# Notebook: a minibinder for a LytTR DNA-binding domain

The target is a LytTR family DNA-binding domain-containing protein from Lactobacillus.

Target sequence: MIPVKYQDIYSLEVASRETNIYTENQQFSYHDRLSNMKANLPNYFIEASRSAIFNFNYIDHLELLDNWLIDVVLTNNYRIQISRRNIRNLKERLGI

Starting binder: MKYYRIHRLIIYNEKLAKRFIKKFKGLKRIKIVKIKKKGNIYYIYFESDVDSEELFKIIAEVLKK

A model of the two together, with the target as the first chain:
């Protein structure tokens, strides 16, 4: 059981055997692996890489350096780079 | 609705920025509000009534080879 509501989570990151959960103003370590948590996350969570997932409701803007380099900047000023592999997977998921 | 909070793109590549501008101009549900340019960096401000999933789909289409 995570100590915060899913809707208040800005991002999740791998931290060894745990998961760091970021909200607007706080960071928590949760004793579960991110890979285990993925199945239970609501559909507004987007996988950025094997080590990071973000809540698309908190995107402030996107920074695009080229077709393969995308940074997501959240409203709490955290920056998450979407990996090249996940850009490809996103295109495939969308049938492109 | 809160799903529509993405209202700008910052694009560091002129060719890519022009592709986004052309794509967005062709869509009824996205409206470009303002375009600012600082050197090679394009700031595209827009309004939309599409949800976040469809917006990501549109972005992926522009990035498609």
């Amino acid at each position: 059981m995570i100590p915060v509501k899913y809707q208040d989570i800005y991002s999740l990151e791998v931290a060894s055997r745990e998961t760091n959960i970021y909200t607007e103003n706080q960071q928590f370590s949760y004793h579960d692996r991110l890979s285990n948590m993925k199945a239970n996350l609501p559909n507004y969570f987007i996988e950025a890489s094997r080590s990071a997932i973000f809540n698309f409701n908190y995107i402030d803007h996107l920074e695009l350096l080229d077709n393969w380099l995308i940074d997501v900047v959240l409203t709490n000023n955290y920056r998450i780079q979407i990996s090249r592999r996940n850009i490809r997977n996103l295109k495939e998921r969308l049938g492109i | 609705m809160k799903y529509y909070r993405i209202h700008r793109l910052i694009i560091y590549n002129e060719k890519l920025a022009k592709r986004f501008i052309k794509k967005f101009k062709g869509l009824k549900r996205i409206k470009i509000v303002k375009i600012k340019k600082k050197g090679n960096i394009y700031y595209i401000y827009f309004e939309s009534d599409v949800d976040s999933e469809e917006l990501f789909k549109i972005i992926a289409e522009v990035l498609k080879k």

Structures and outcomes here are all computed predictions; nothing has been measured at the bench.

## Round 1: Lys57 to Phe

The starting design is the parent. Its Lys57 sits on the binder's second helix and packs against the target's Leu94. The replacement is Lys57 to Phe.

As for Lys57 to Phe, the binder is predicted to end up binding about as well as before, so the parent stays. Phe57 keeps Leu94 and adds the target's Ile96. The extra greasy contact probably offsets the lost positive charge, leaving little net change.

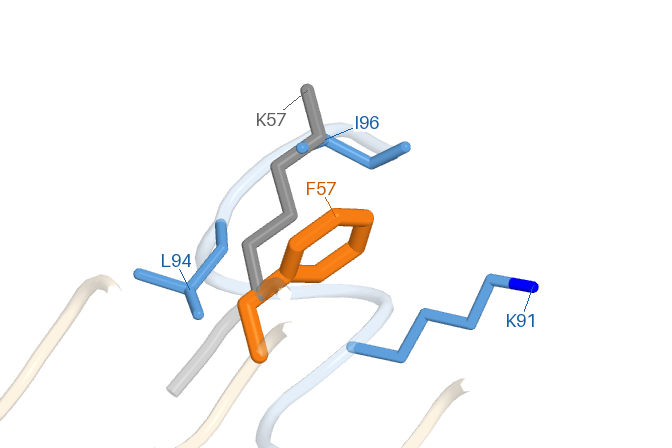
Lys57 to Phe in close-up, with the old side chain in gray, the new one in orange and the target's Lys91, Leu94 and Ile96 in blue. Here and below, any dashes link polar atoms that lie close in one sampled model; the text follows the consensus of the predictions, so the two can differ.

## Round 2: Ala60 to Ile

Ala60, also on the second helix, makes only slight contact with the target's Lys91, Leu94 and Ile96. The replacement is Ala60 to Ile.

It seems that the Ala60 to Ile variant binds the target far more strongly than the parent, by prediction, and it becomes the new parent. Ile60 packs against Leu90, Lys91 and Ile96. Some contacts disappear elsewhere: the binder's Tyr12 with Glu63, Ser52 with the target's Phe56, and Leu63 with Asn67. The likely reason for the gain is size: a larger greasy side chain covers a surface that alanine hardly reaches.

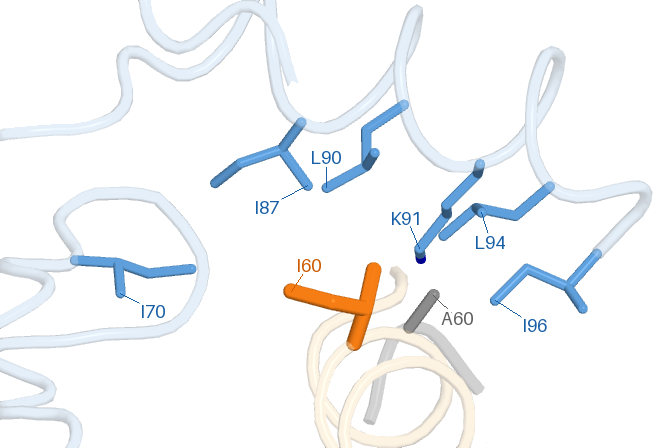
Ala60 to Ile, shown with the target's Ile70, Ile87, Leu90, Lys91, Leu94 and Ile96.

## Round 3: Ile11 to Gln

Ile11 lies on the binder's first strand and packs on the target's Leu64. The replacement is Ile11 to Gln.

For the Ile11 to Gln variant, the interface with the target is predicted to bind far worse, and the parent stays. The model gives no trustworthy placement for this complex, so no new contacts can be read. A polar amide in place of a greasy side chain facing leucine is the probable problem.

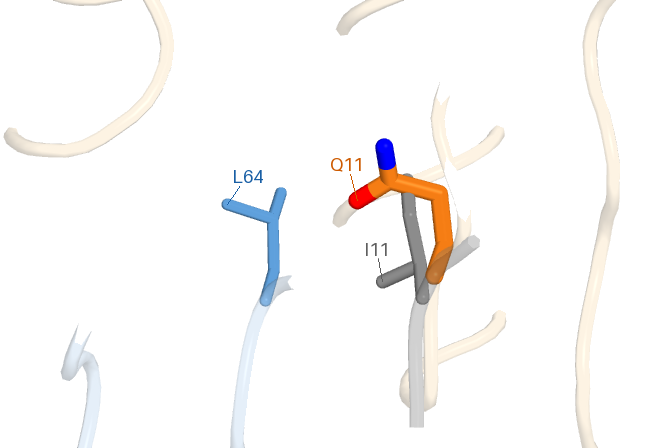
Ile11 to Gln, shown with the target's Leu64.

## Round 4: Phe56 to Leu

The binder's Phe56, on the second helix, packs on the target's Phe54, Ile59, Leu62 and Leu90. The replacement is Phe56 to Leu.

The Phe56 to Leu variant should bind the target about as well as the parent, according to the model, so the parent is kept. Leu56 holds on to Leu90 alone among those four. Elsewhere, Tyr12 regains Glu63 and Ser52 regains the target's Phe56. Leucine is smaller but still greasy, and these regained contacts may make up for its shorter reach.

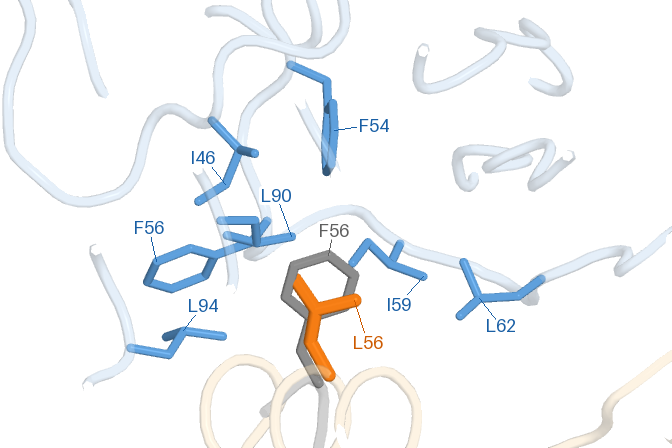
Phe56 to Leu on the binder, shown with the target's Ile46, Phe54, Phe56, Ile59, Leu62, Leu90 and Leu94.

## Round 5: Glu53 to Asp

Glu53 is on the second helix, where it packs on the target's Phe56. The replacement is Glu53 to Asp.

It is through Glu53 to Asp that the binder is modified, and its predicted affinity for the target falls sharply. The parent stays. Again the model offers no reliable pose, so the new contacts are unknown. The charge is unchanged and the side chain is shorter, so lost reach is a reasonable suspect.

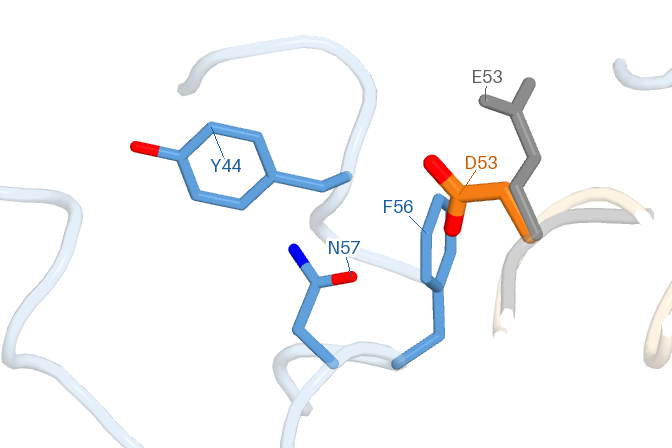
Glu53 to Asp, with the variant laid onto the earlier design's pose, beside the target's Tyr44, Phe56 and Asn57.

## Round 6: Ile11 to Met

Ile11 on the first strand comes up again, still packed on the target's Leu64. This time the replacement is Ile11 to Met.

With Ile11 to Met, the predicted affinity of the binder for the target falls, though less drastically than with glutamine, and the parent stays. Met11 still packs on Leu64, while the binder's Phe56 loses its contact with the target's Phe54. Methionine is greasy too, so polarity is not the issue; its longer, more flexible chain may suit this spot less well.

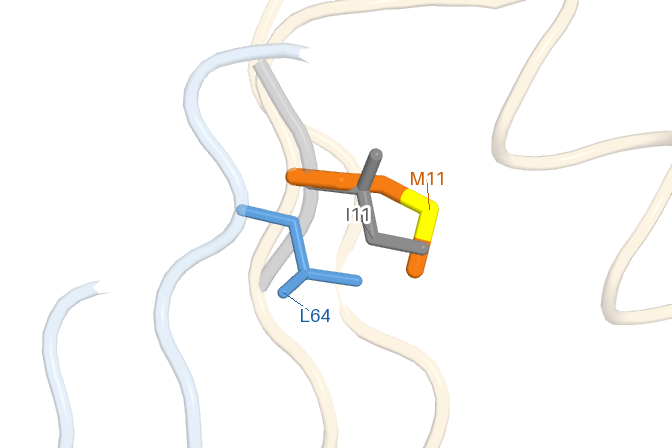
Ile11 to Met, shown with the target's Leu64.

## Round 7: His7 to Asn

His7, on the first strand, only grazes the target's Asp60. The replacement is His7 to Asn.

As for His7 to Asn, the binder is expected to end up binding about as well as before, and the parent is unchanged. Asn7 grazes Asp60 just as lightly. With so little contact on either side of the change, there is probably little here to win or lose.

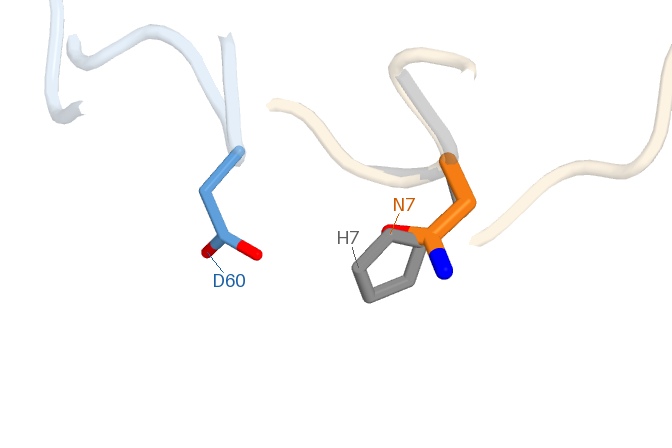
His7 to Asn, shown with the target's Asp60.

## Round 8: Ile10 to Leu

Ile10, on the first strand, packs on the target's His61 and Glu63, and its backbone hydrogen-bonds with the backbones of Leu62 and Leu64. The replacement is Ile10 to Leu.

It seems that the Ile10 to Leu variant binds the target about as strongly as the parent, in the model's estimate. The parent stays. Leu10 keeps both backbone pairings and Glu63 but loses His61, while the binder's Lys64 gains Lys91. The two side chains are alike in size and greasiness, which fits the small effect.

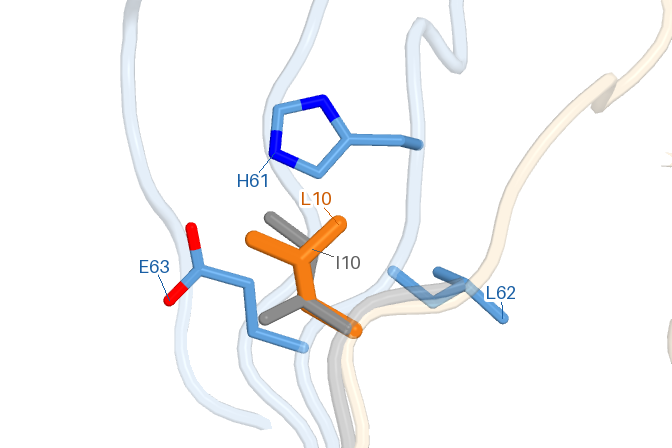
Ile10 to Leu, shown with the target's His61, Leu62 and Glu63.

## Round 9: Lys57 to Gln

The parent still has Lys57 on the second helix, packed on the target's Leu94. The replacement is now Lys57 to Gln.

For the Lys57 to Gln variant, the interface with the target is predicted to bind worse, so the parent stays. Gln57 still packs on Leu94, and Tyr12 even gains Glu63, so the contacts do not explain the drop. Glutamine has neither lysine's charge nor the greasy bulk of phenylalanine from Round 1, which may be why it does worse than both.

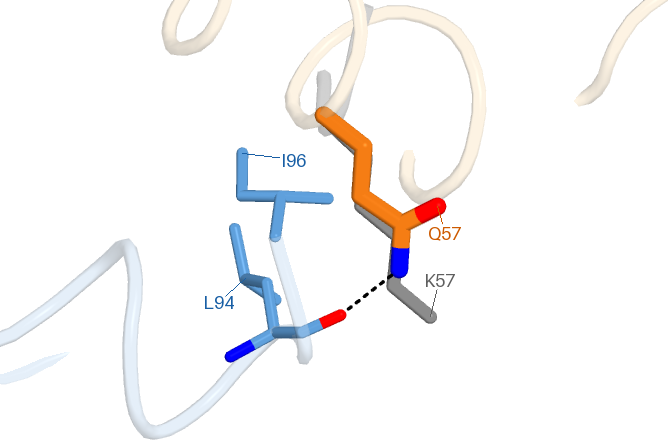
Lys57 to Gln, shown with the target's Leu94 and Ile96.

## Round 10: Phe56 to Tyr

The binder's Phe56 again packs on the target's Phe54, Ile59, Leu62 and Leu90. The replacement is Phe56 to Tyr.

The Phe56 to Tyr variant should bind the target far less tightly than the parent, the model predicts, and the parent stays. Tyr56 keeps Phe54 and Leu90, loses Ile59 and Leu62, and picks up Ile46 and Ile82. Elsewhere Tyr12 gains Glu63 and Leu63 gains Asn67, but Ile60 lets go of Ile96. Tyrosine keeps the ring and adds a polar hydroxyl, probably unwelcome among so many greasy neighbors.

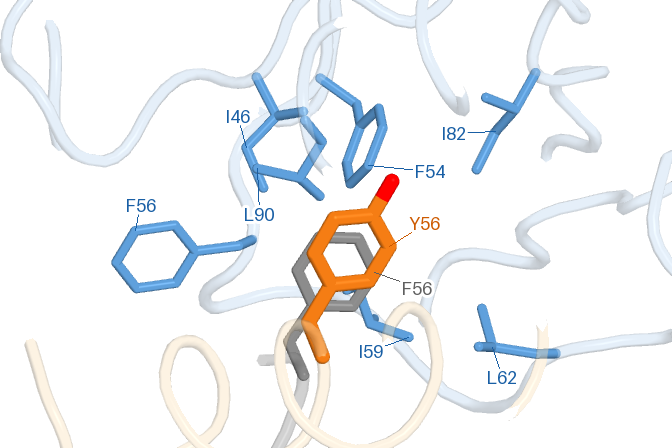
Phe56 to Tyr on the binder, shown with the target's Ile46, Phe54, Phe56, Ile59, Leu62, Ile82 and Leu90.

## Round 11: Glu53 to Lys

Glu53 returns, packed on the target's Phe56 from the second helix. The replacement is Glu53 to Lys.

It is through Glu53 to Lys that the binder is modified, and its predicted affinity for the target rises by a large margin. This is the new parent. Lys53 packs on the same phenylalanine, and Tyr12 and Ser52 regain Glu63 and the target's Phe56. Lysine reverses the charge and has a longer greasy stretch to lay on the ring; either could contribute.

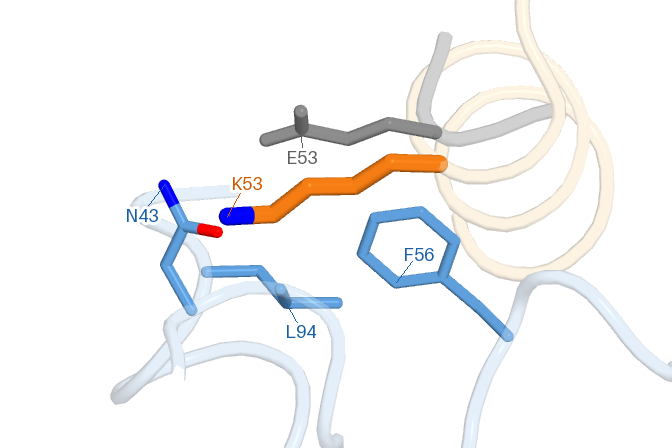
Glu53 to Lys, shown with the target's Asn43, Phe56 and Leu94.

## Round 12: Phe56 to Leu

This repeats the replacement of Round 4 in a parent that now carries Ile60 and Lys53. Here the binder's Phe56 packs on the target's Ile46, Phe54, Ile59, Leu62, Leu90 and Leu94. The replacement is Phe56 to Leu.

With Phe56 to Leu, the binder's predicted affinity for the target falls, and the parent stays. Leu56 makes only faint contact with Leu62, and Tyr12 loses Glu63. The smaller side chain probably costs more here because phenylalanine has more contacts to give up than it did in Round 4.

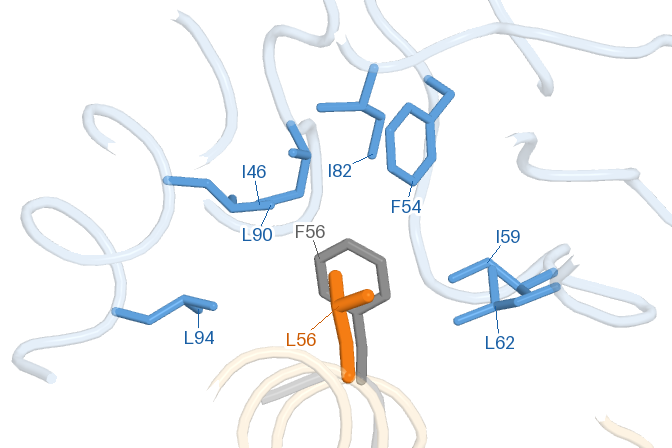
Phe56 to Leu in the later parent, shown with the target's Ile46, Phe54, Ile59, Leu62, Ile82, Leu90 and Leu94.

## Round 13: Lys53 to Gln

Lys53, on the second helix, packs on the target's Phe56. The replacement is Lys53 to Gln.

As for Lys53 to Gln, the binder is predicted to end up binding worse, so lysine stays in the parent. Gln53 still packs on the target's Phe56, but the binder's own Phe56 loses Ile46 and Leu94. Glutamine is shorter and uncharged, and one or both differences may matter.

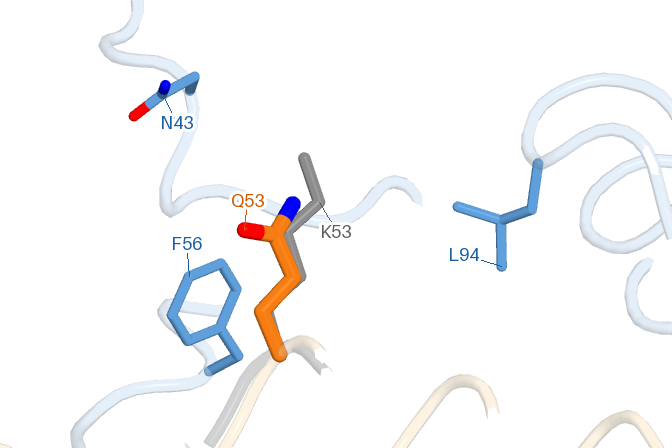
Lys53 to Gln, shown with the target's Asn43, Phe56 and Leu94.

## Round 14: Ile11 to Thr

Ile11 still packs on the target's Leu64 from the first strand. The replacement is Ile11 to Thr.

It seems that the Ile11 to Thr variant binds the target far less strongly than the parent, by prediction, and the parent stays. The whole pose shifts. Thr11 hydrogen-bonds to the backbone of Asp60 and packs on His61, but Leu64 is lost. Tyr12 loses both Glu63 and its backbone pairing with Leu64, and Leu16 loses Asp66. Threonine is smaller and more polar, so it likely makes a poor substitute for isoleucine against leucine.

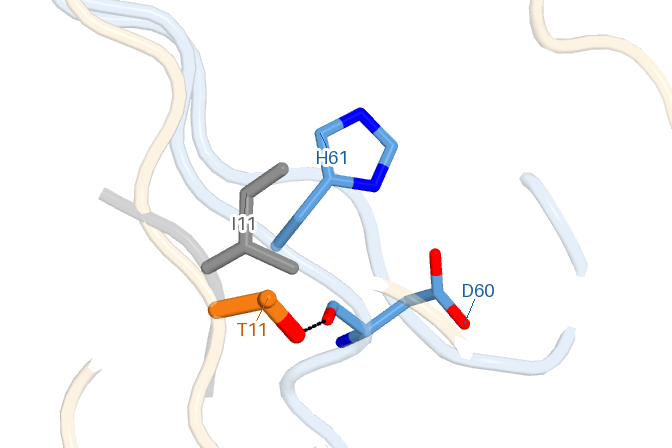
Ile11 to Thr, with the old binder laid onto the new pose, beside the target's Asp60 and His61.

## Round 15: Arg8 to Lys

Arg8, on the first strand, forms a salt bridge with the target's Asp60, and hydrogen-bonds to and packs on His61. The replacement is Arg8 to Lys.

For the Arg8 to Lys variant, the interface with the target is predicted to bind no differently, and the parent stays. Lys8 keeps the packing on His61 and shows a backbone pairing with Leu62, but the salt bridge and the hydrogen bond to His61 are gone. Lysine preserves the positive charge near Asp60, which may be enough.

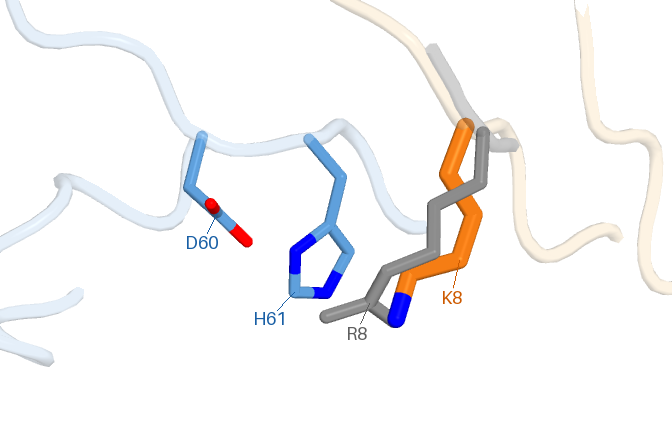
Arg8 to Lys, shown with the target's Asp60 and His61.

## Round 16: Glu61 to Lys

Glu61, near the end of the second helix, packs on the target's Ile96. The replacement is Glu61 to Lys.

The Glu61 to Lys variant should bind the target more tightly than the parent, the model predicts, and it becomes the new parent. Yet Lys61 only brushes Lys91 and Ile96, and Leu63 loses Ile70. The contacts do not explain the gain, and a positive charge near the target's Lys91 would not be expected to help by itself.

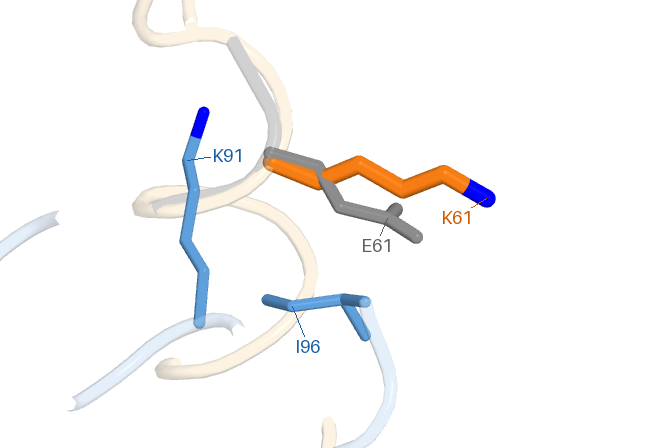
Glu61 to Lys, shown with the target's Lys91 and Ile96.

## The final design

The best design is the Round 16 variant, carrying Ile60, Lys53 and Lys61. It is predicted to bind far better than the starting design.

Final binder: MKYYRIHRLIIYNEKLAKRFIKKFKGLKRIKIVKIKKKGNIYYIYFESDVDSKELFKIIIKVLKK

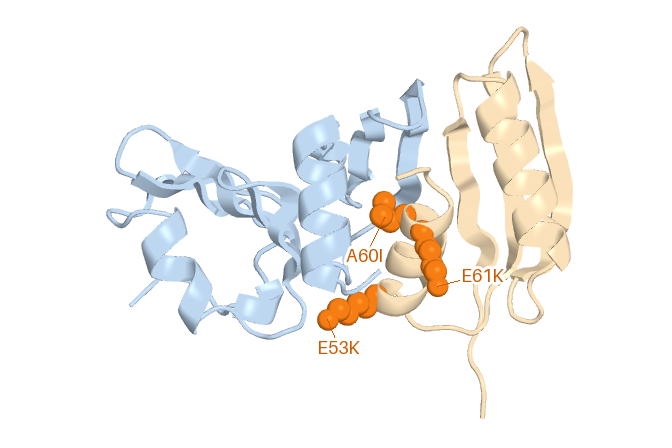
The whole final complex, with the target in pale blue, the binder in pale orange and the side chains that differ from the start as orange spheres.

## What this target wants from a binder

The predictions favor a greasy core supplied by two parts of the binder. On the first strand, position 11 wants isoleucine against the target's Leu64: methionine does worse, and the polar glutamine and threonine far worse. Position 10 accepts isoleucine or leucine while its backbone pairs with the target strand.

On the second helix, position 56 favors phenylalanine among the target's greasy residues. Tyrosine is best avoided, and leucine is tolerated in one parent but not in the later one. Position 60 gains greatly from isoleucine over alanine, the only pair compared there.

Around that core, position 53 favors lysine beside the target's Phe56, over glutamate and glutamine alike, and aspartate is a poor choice. Position 57 takes lysine or phenylalanine but not glutamine. Position 61 favors lysine over glutamate, for reasons the contacts leave open. Position 8 needs no more than a positive charge near Asp60, as far as arginine and lysine can show, and position 7 appears to matter little.